# A minibinder against a phage integrase SAM-like domain

A lysine on one of the target's helices offers a binder two kinds of chemistry at once: a hydrocarbon stem to lie against and a charged tip to pair with. It borders a largely nonpolar helical surface of the target, a phage integrase N-terminal SAM-like domain-containing protein from Bacillales. All structures and binding outcomes described here are computed predictions, not measurements.

Target sequence: MYGRKHGVFSIQLEEVNISTKKKSFEKSGTPIPQALEIVYQQMRIAGNRIRTIESYDYIINQFLKFNKLEFVEGITVESMYSYLDFINVSHQTKLIRLKSIKAVLCKFHNNG

Starting binder sequence: SNEEEEKKKRIEELFKEAVRLLAEVNDLEGFFAVLDLMEEGDKDEVIEGLEKMIAIYRALAAAAQ

Co-folded model of the target and the binder:
Amino acid sequence: MYGRKHGVFSIQLEEVNISTKKKSFEKSGTPIPQALEIVYQQMRIAGNRIRTIESYDYIINQFLKFNKLEFVEGITVESMYSYLDFINVSHQTKLIRLKSIKAVLCKFHNNG
Amino acid sequence: SNEEEEKKKRIEELFKEAVRLLAEVNDLEGFFAVLDLMEEGDKDEVIEGLEKMIAIYRALAAAAQ
């Protein structure tokens, strides 16, 4: 129904304005896949092991798939609460997963 | 030893309630602060911090009526 696909010129304008006019005409979110690639690159530069990055990727993608989230700005405390209620794991495991999700989300905030 | 288990159970109950309240107002920064408390605090600090946070958010919810 909605996809912000208003035609060719609209797509072209979005492509041109993504990084420069975000503040002035803010409505669109940051696409999560793009934000994740930046975070993963930052983790690699910081010296994080590939296993650590893969673990984060597994957890964050499970969370995102459950909530069907497309944009960073769509992530809410409710989306995290719903995910935690969905997964059938111990309280300590929930906290470990939340730590990973928080680390990613904090990097989203700092990058945005 | 039983006191430590009671504290663990209390923390789990408080965490669930705290997250529920934070979700109602979508306070993501508050949620992160709870996670930092859970990681960094000893059990007494966690209980105290969660109780204070819950009281604050309940008071805010009541005032919004």

The 65-residue binder engages that lysine, target K102, from helix 2, with F32 and L35 against it and D36 forming a salt bridge. On the same helix, L28, F31 and M38 cover nonpolar target residues, and E39 pairs with target K99. Binder helix 1 contributes E12, F15, V19 and A23, and the connecting loop contributes N26. This design is the first lead, and each mutant is made from and compared with the current lead.

Mutant 1. F15T/F32V is predicted to be strongly deleterious. In the lead, binder F15 lies against target H91, L95 and L98, while F32 meets target K102, L105 and C106. With both rings replaced by small branched side chains, the binder cannot be placed reliably. Lost nonpolar surface is a likely cause, though the two swaps cannot be weighed separately.

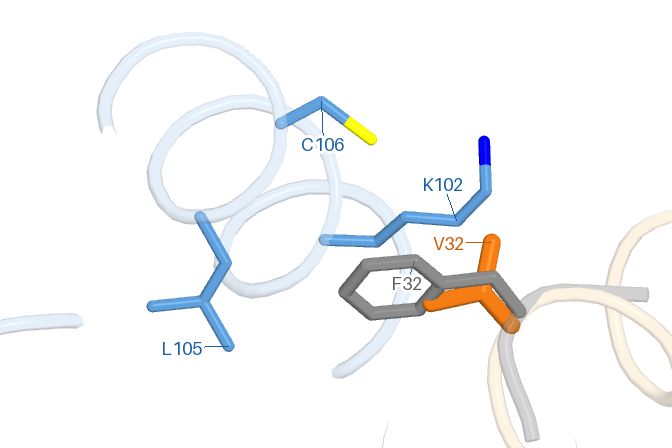
F32V overlaid on the lead's pose beside target K102, L105 and C106, with the old side chain gray, the new one orange and target residues blue. Only one of the repeated predictions is pictured each time, with dashes for its possible hydrogen bonds; the text follows the consensus of the predictions, so the two can differ.

Mutant 2. With E39H, in helix 2, computed binding goes down. The glutamate both rests against target K99 and forms a salt bridge with it. Histidine keeps the contact but loses the ion pair, and the binder shifts. Either change may contribute to the cost in this design.

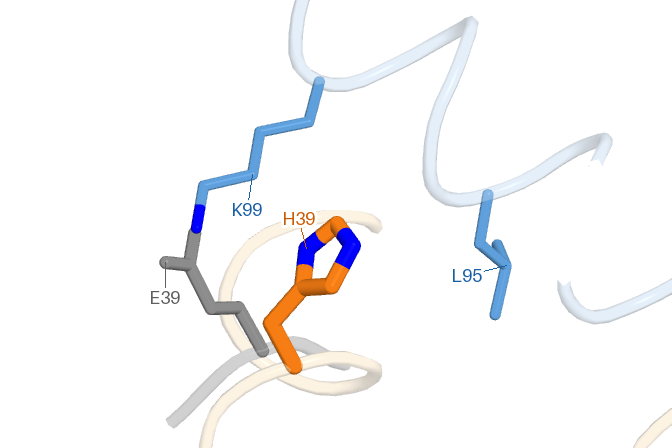
E39H with target L95 and K99.

Mutant 3. F15E/N26Q is predicted to destabilize the complex greatly. One swap puts a carboxylate where a ring lay against target leucines. The other lengthens the loop asparagine, which touches target T76 and hydrogen bonds to the backbone of target V77. No dependable pose emerges, and a buried charge, a displaced amide or both could be responsible.

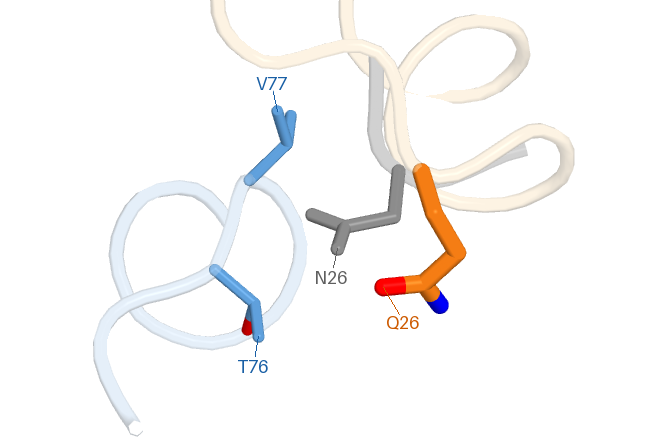
N26Q overlaid on the lead's pose, with target T76 and V77.

Mutant 4. F32W is predicted to be neutral. The tryptophan retains the contacts with target K102 and L105 and exchanges target C106 for M80. This part of helix 2 appears to have room for a larger aromatic group without profiting from it, so the lead keeps phenylalanine.

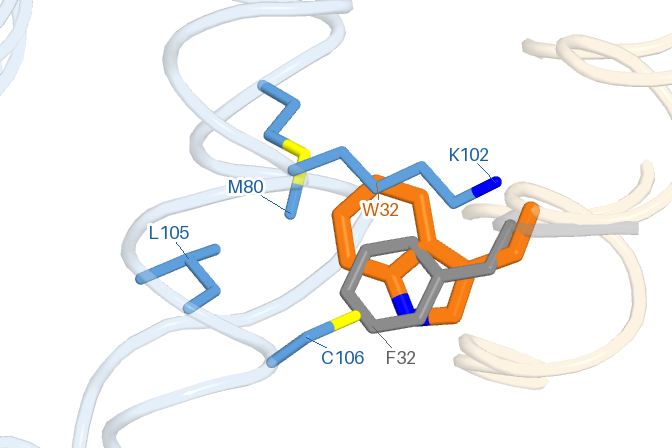
F32W among target M80, K102, L105 and C106.

Mutant 5. Computed binding falls sharply with R20I/L35G. Binder R20, in helix 1, only grazes target Y81, and isoleucine makes no lasting contact. Binder L35 sits against target L98 and K102, whereas glycine merely brushes L95 and L98. The binder moves and picks up contacts with target T76, Y81 and L84, but its E12 and F15 leave target H91, and F15 also leaves L95. Glycine, which removes a side chain and favors helices poorly, is the likelier culprit, but it is not tested alone.

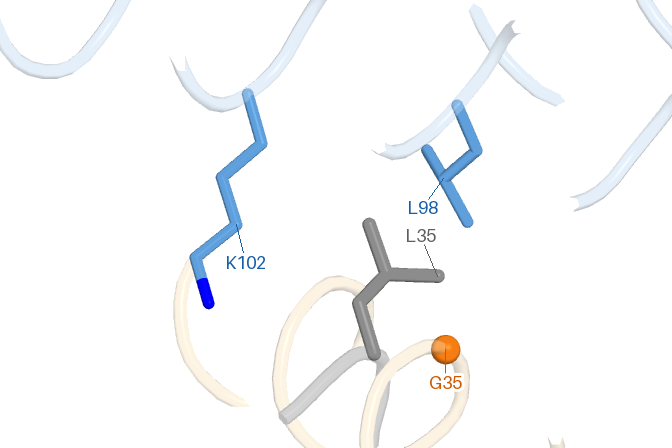
L35G with target L98 and K102.

Mutant 6. F31W is predicted to be highly deleterious. The phenylalanine nestles among target V77, M80 and L98, bridging the target's helices. With tryptophan there, the binder has no reliable placement, which suggests that this nonpolar recess cannot accommodate the larger indole.

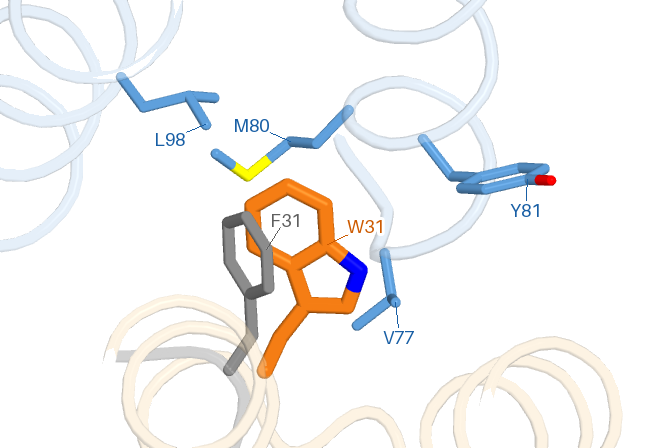
F31W with target V77, M80, Y81 and L98.

Mutant 7. K16M, in helix 1, is predicted to stabilize the complex greatly. The lysine scarcely reaches target Y81, while methionine settles against both Y81 and L84. A flexible, uncharged side chain of similar length probably covers this aromatic and aliphatic patch without the cost of stripping water from a charge. This mutant becomes the current lead.

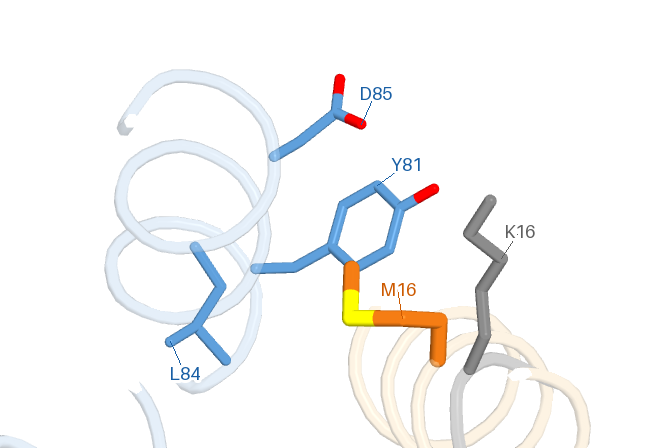
K16M with target Y81, L84 and D85.

Mutant 8. N26Y sends computed binding steeply down. Tyrosine replaces the small amide that hydrogen bonds to the backbone of target V77, and the binder's position becomes uncertain. A bulky ring probably cannot reproduce that close geometry. The result shows that a swap at this loop position can be very costly even with binder F15 intact.

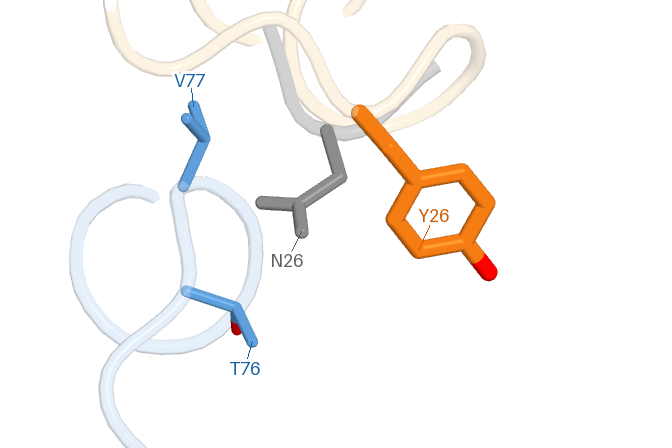
N26Y overlaid on the lead's pose, with target T76 and V77.

Mutant 9. F31N is predicted to destabilize the complex severely. A short polar amide is a poor partner for target V77, M80 and L98, and no trustworthy pose is found. Together with F31W, this suggests that the recess selects for both size and nonpolar character.

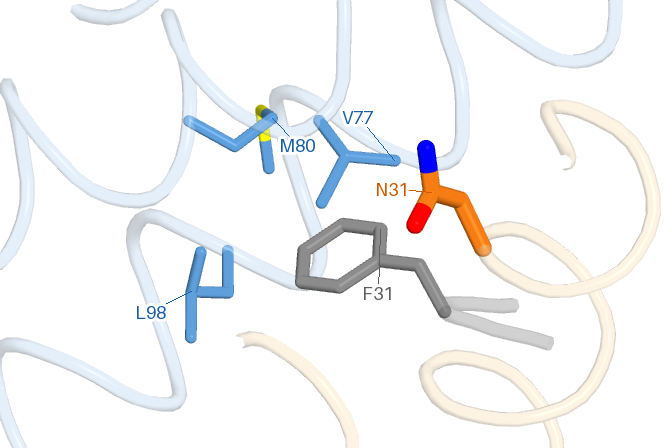
F31N with target V77, M80 and L98.

Mutant 10. L28M/G30A, near the start of helix 2, is predicted to be beneficial. Leucine touches target V77, and the longer methionine extends that contact to I75 and T76 in the adjoining target loop. Binder position 30 has no steady contact before or after, although alanine may firm up the helix. Either swap could supply the gain, and both join K16M in the current lead.

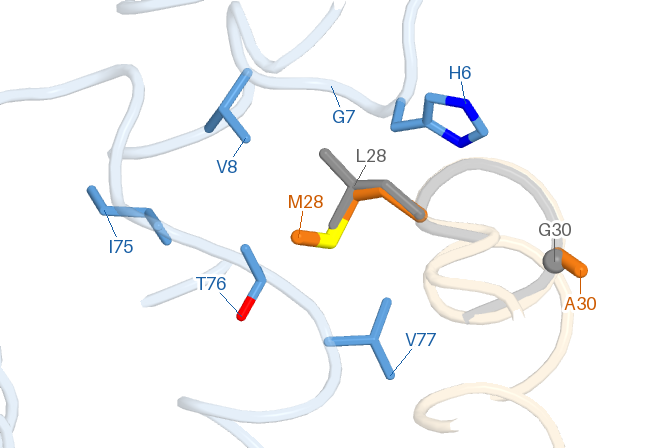
L28M/G30A with the earlier binder overlaid on the mutant's pose, showing target H6, G7, V8, I75, T76 and V77.

Mutant 11. With V19W, in helix 1, computed binding drops a long way. Valine rests on target Y81, while tryptophan also reaches target M80, L84 and L98. The binder shifts, and although its M28 gains target M80, its F15 and M16 both lose target L84. The indole seems to win its contacts by displacing well-placed neighbors, so broader contact at one position need not improve the whole interface.

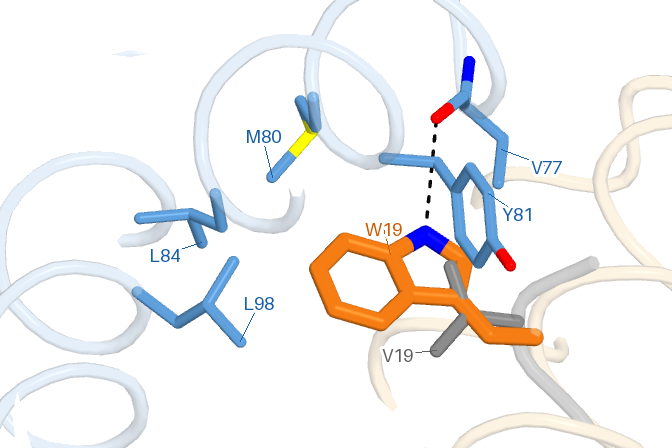
V19W among target V77, M80, Y81, L84 and L98.

Mutant 12. E29Q leaves computed binding about where it was. This helix 2 glutamate only skims target R4 and H6, and glutamine holds no persistent contact. The charge appears to contribute little at this fringe of the site, and the swap is not kept.

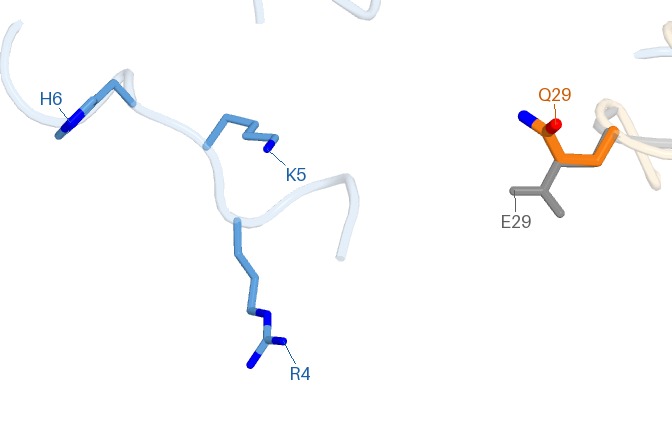
E29Q near target R4, K5 and H6.

Mutant 13. F15I/R20Y is predicted to be strongly deleterious. In the current lead, binder F15 spans target L84, H91, L95 and L98, and R20 now lies against target Y81. The mutant cannot be positioned with confidence. Isoleucine may be too short to stand in for the ring, consistent with the other mutants lacking F15, but each of these carries a second swap that could share the blame.

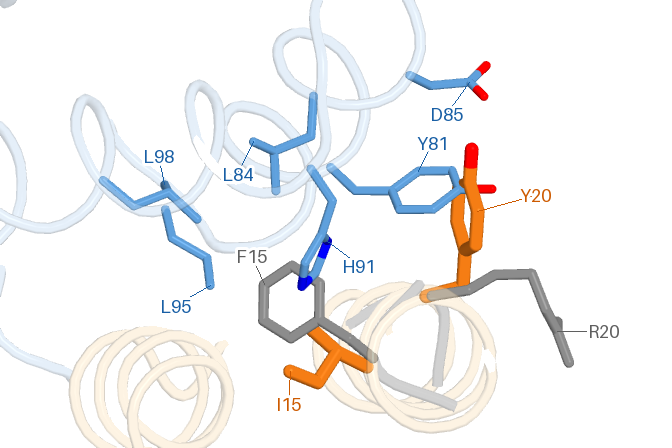
F15I/R20Y overlaid on the lead's pose, with target Y81, L84, D85, H91, L95 and L98.

Mutant 14. E39H, now made in the current lead, is predicted to be neutral. Histidine again gives up the salt bridge and simply leans on target K99. The same swap was deleterious in the starting design, where it came with a shift in pose. The intervening swaps may hold the binder more firmly, although the local contacts do not settle this. The lead retains E39.

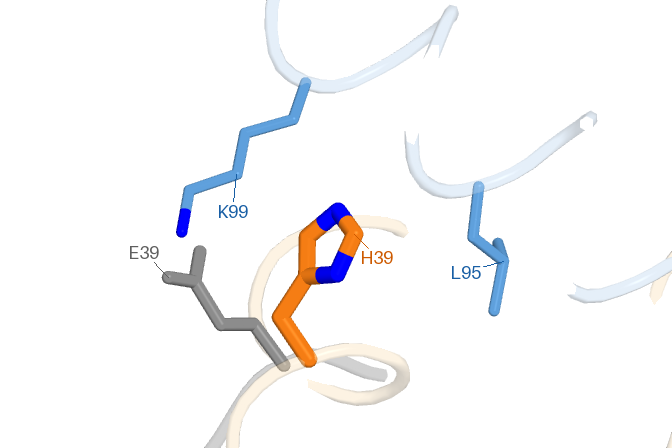
E39H beside target L95 and K99.

Mutant 15. Computed binding is essentially unchanged by E13R. Neither side chain at this helix 1 position keeps in touch with the target, which probably explains why charge reversal is tolerated. The pose shifts for reasons the contacts do not reveal, and the swap is not carried forward.

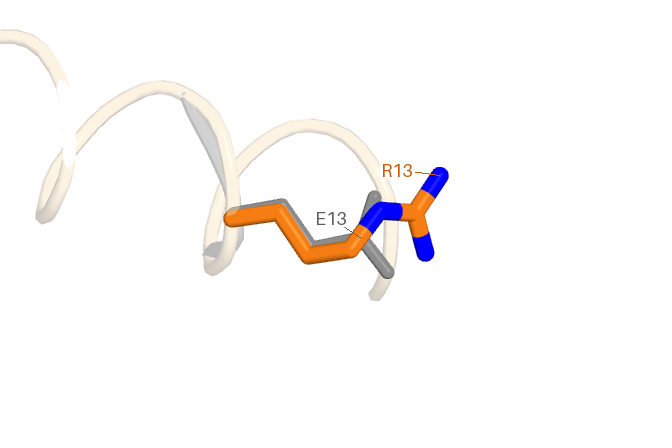
E13R with the earlier binder overlaid on the mutant's pose and no target residue near enough to draw.

Mutant 16. V46Q, in helix 3, is predicted to be neutral. Both valine and glutamine lie away from the target, so the added polarity presumably has little bearing on the interface. The current lead stands.

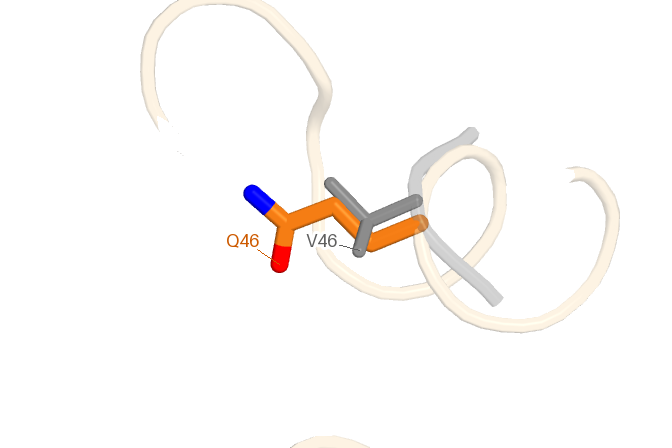
V46Q, with no target residue close enough to show.

The best design is mutant 10, which carries K16M/L28M/G30A. Its predicted binding is far better than that of the starting design, and its interface is modelled with confidence.

Final binder sequence: SNEEEEKKKRIEELFMEAVRLLAEVNDMEAFFAVLDLMEEGDKDEVIEGLEKMIAIYRALAAAAQ

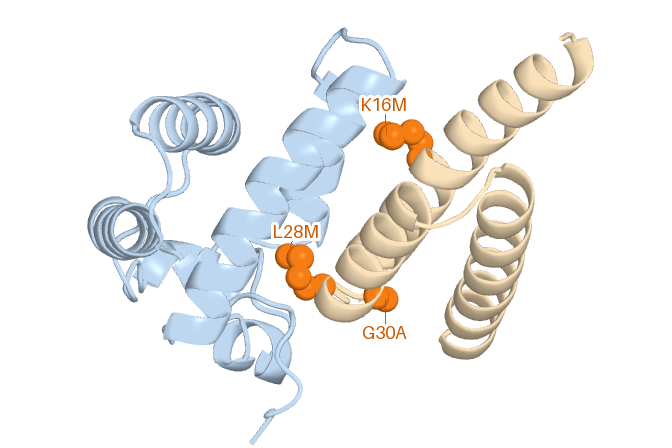
The final complex, with the target pale blue, the binder pale orange and the side chains from K16M/L28M/G30A as orange spheres.

For this target, the predictions favor a closely fitted nonpolar face. On the binder, that means phenylalanine at 31 against target V77, M80 and L98, methionine at 16 over target Y81 and L84, and a compact valine at 19. Position 32 accepts either phenylalanine or tryptophan. Paired swaps give less direct support for phenylalanine at 15, leucine at 35, and methionine at 28 together with alanine at 30.

Among polar contacts, the predictions favor keeping binder N26 and its hydrogen bond to the target backbone. The salt bridge from binder E39 to target K99 appears dispensable in the final design, while that from binder D36 to target K102 is untested. Binder positions 13, 29 and 46 tolerate the swaps tried, without gain. The changes to avoid are tryptophan at 19 or 31, tyrosine at 26, a small polar residue at 31 and, probably, shrinking the other nonpolar side chains that carry the interface.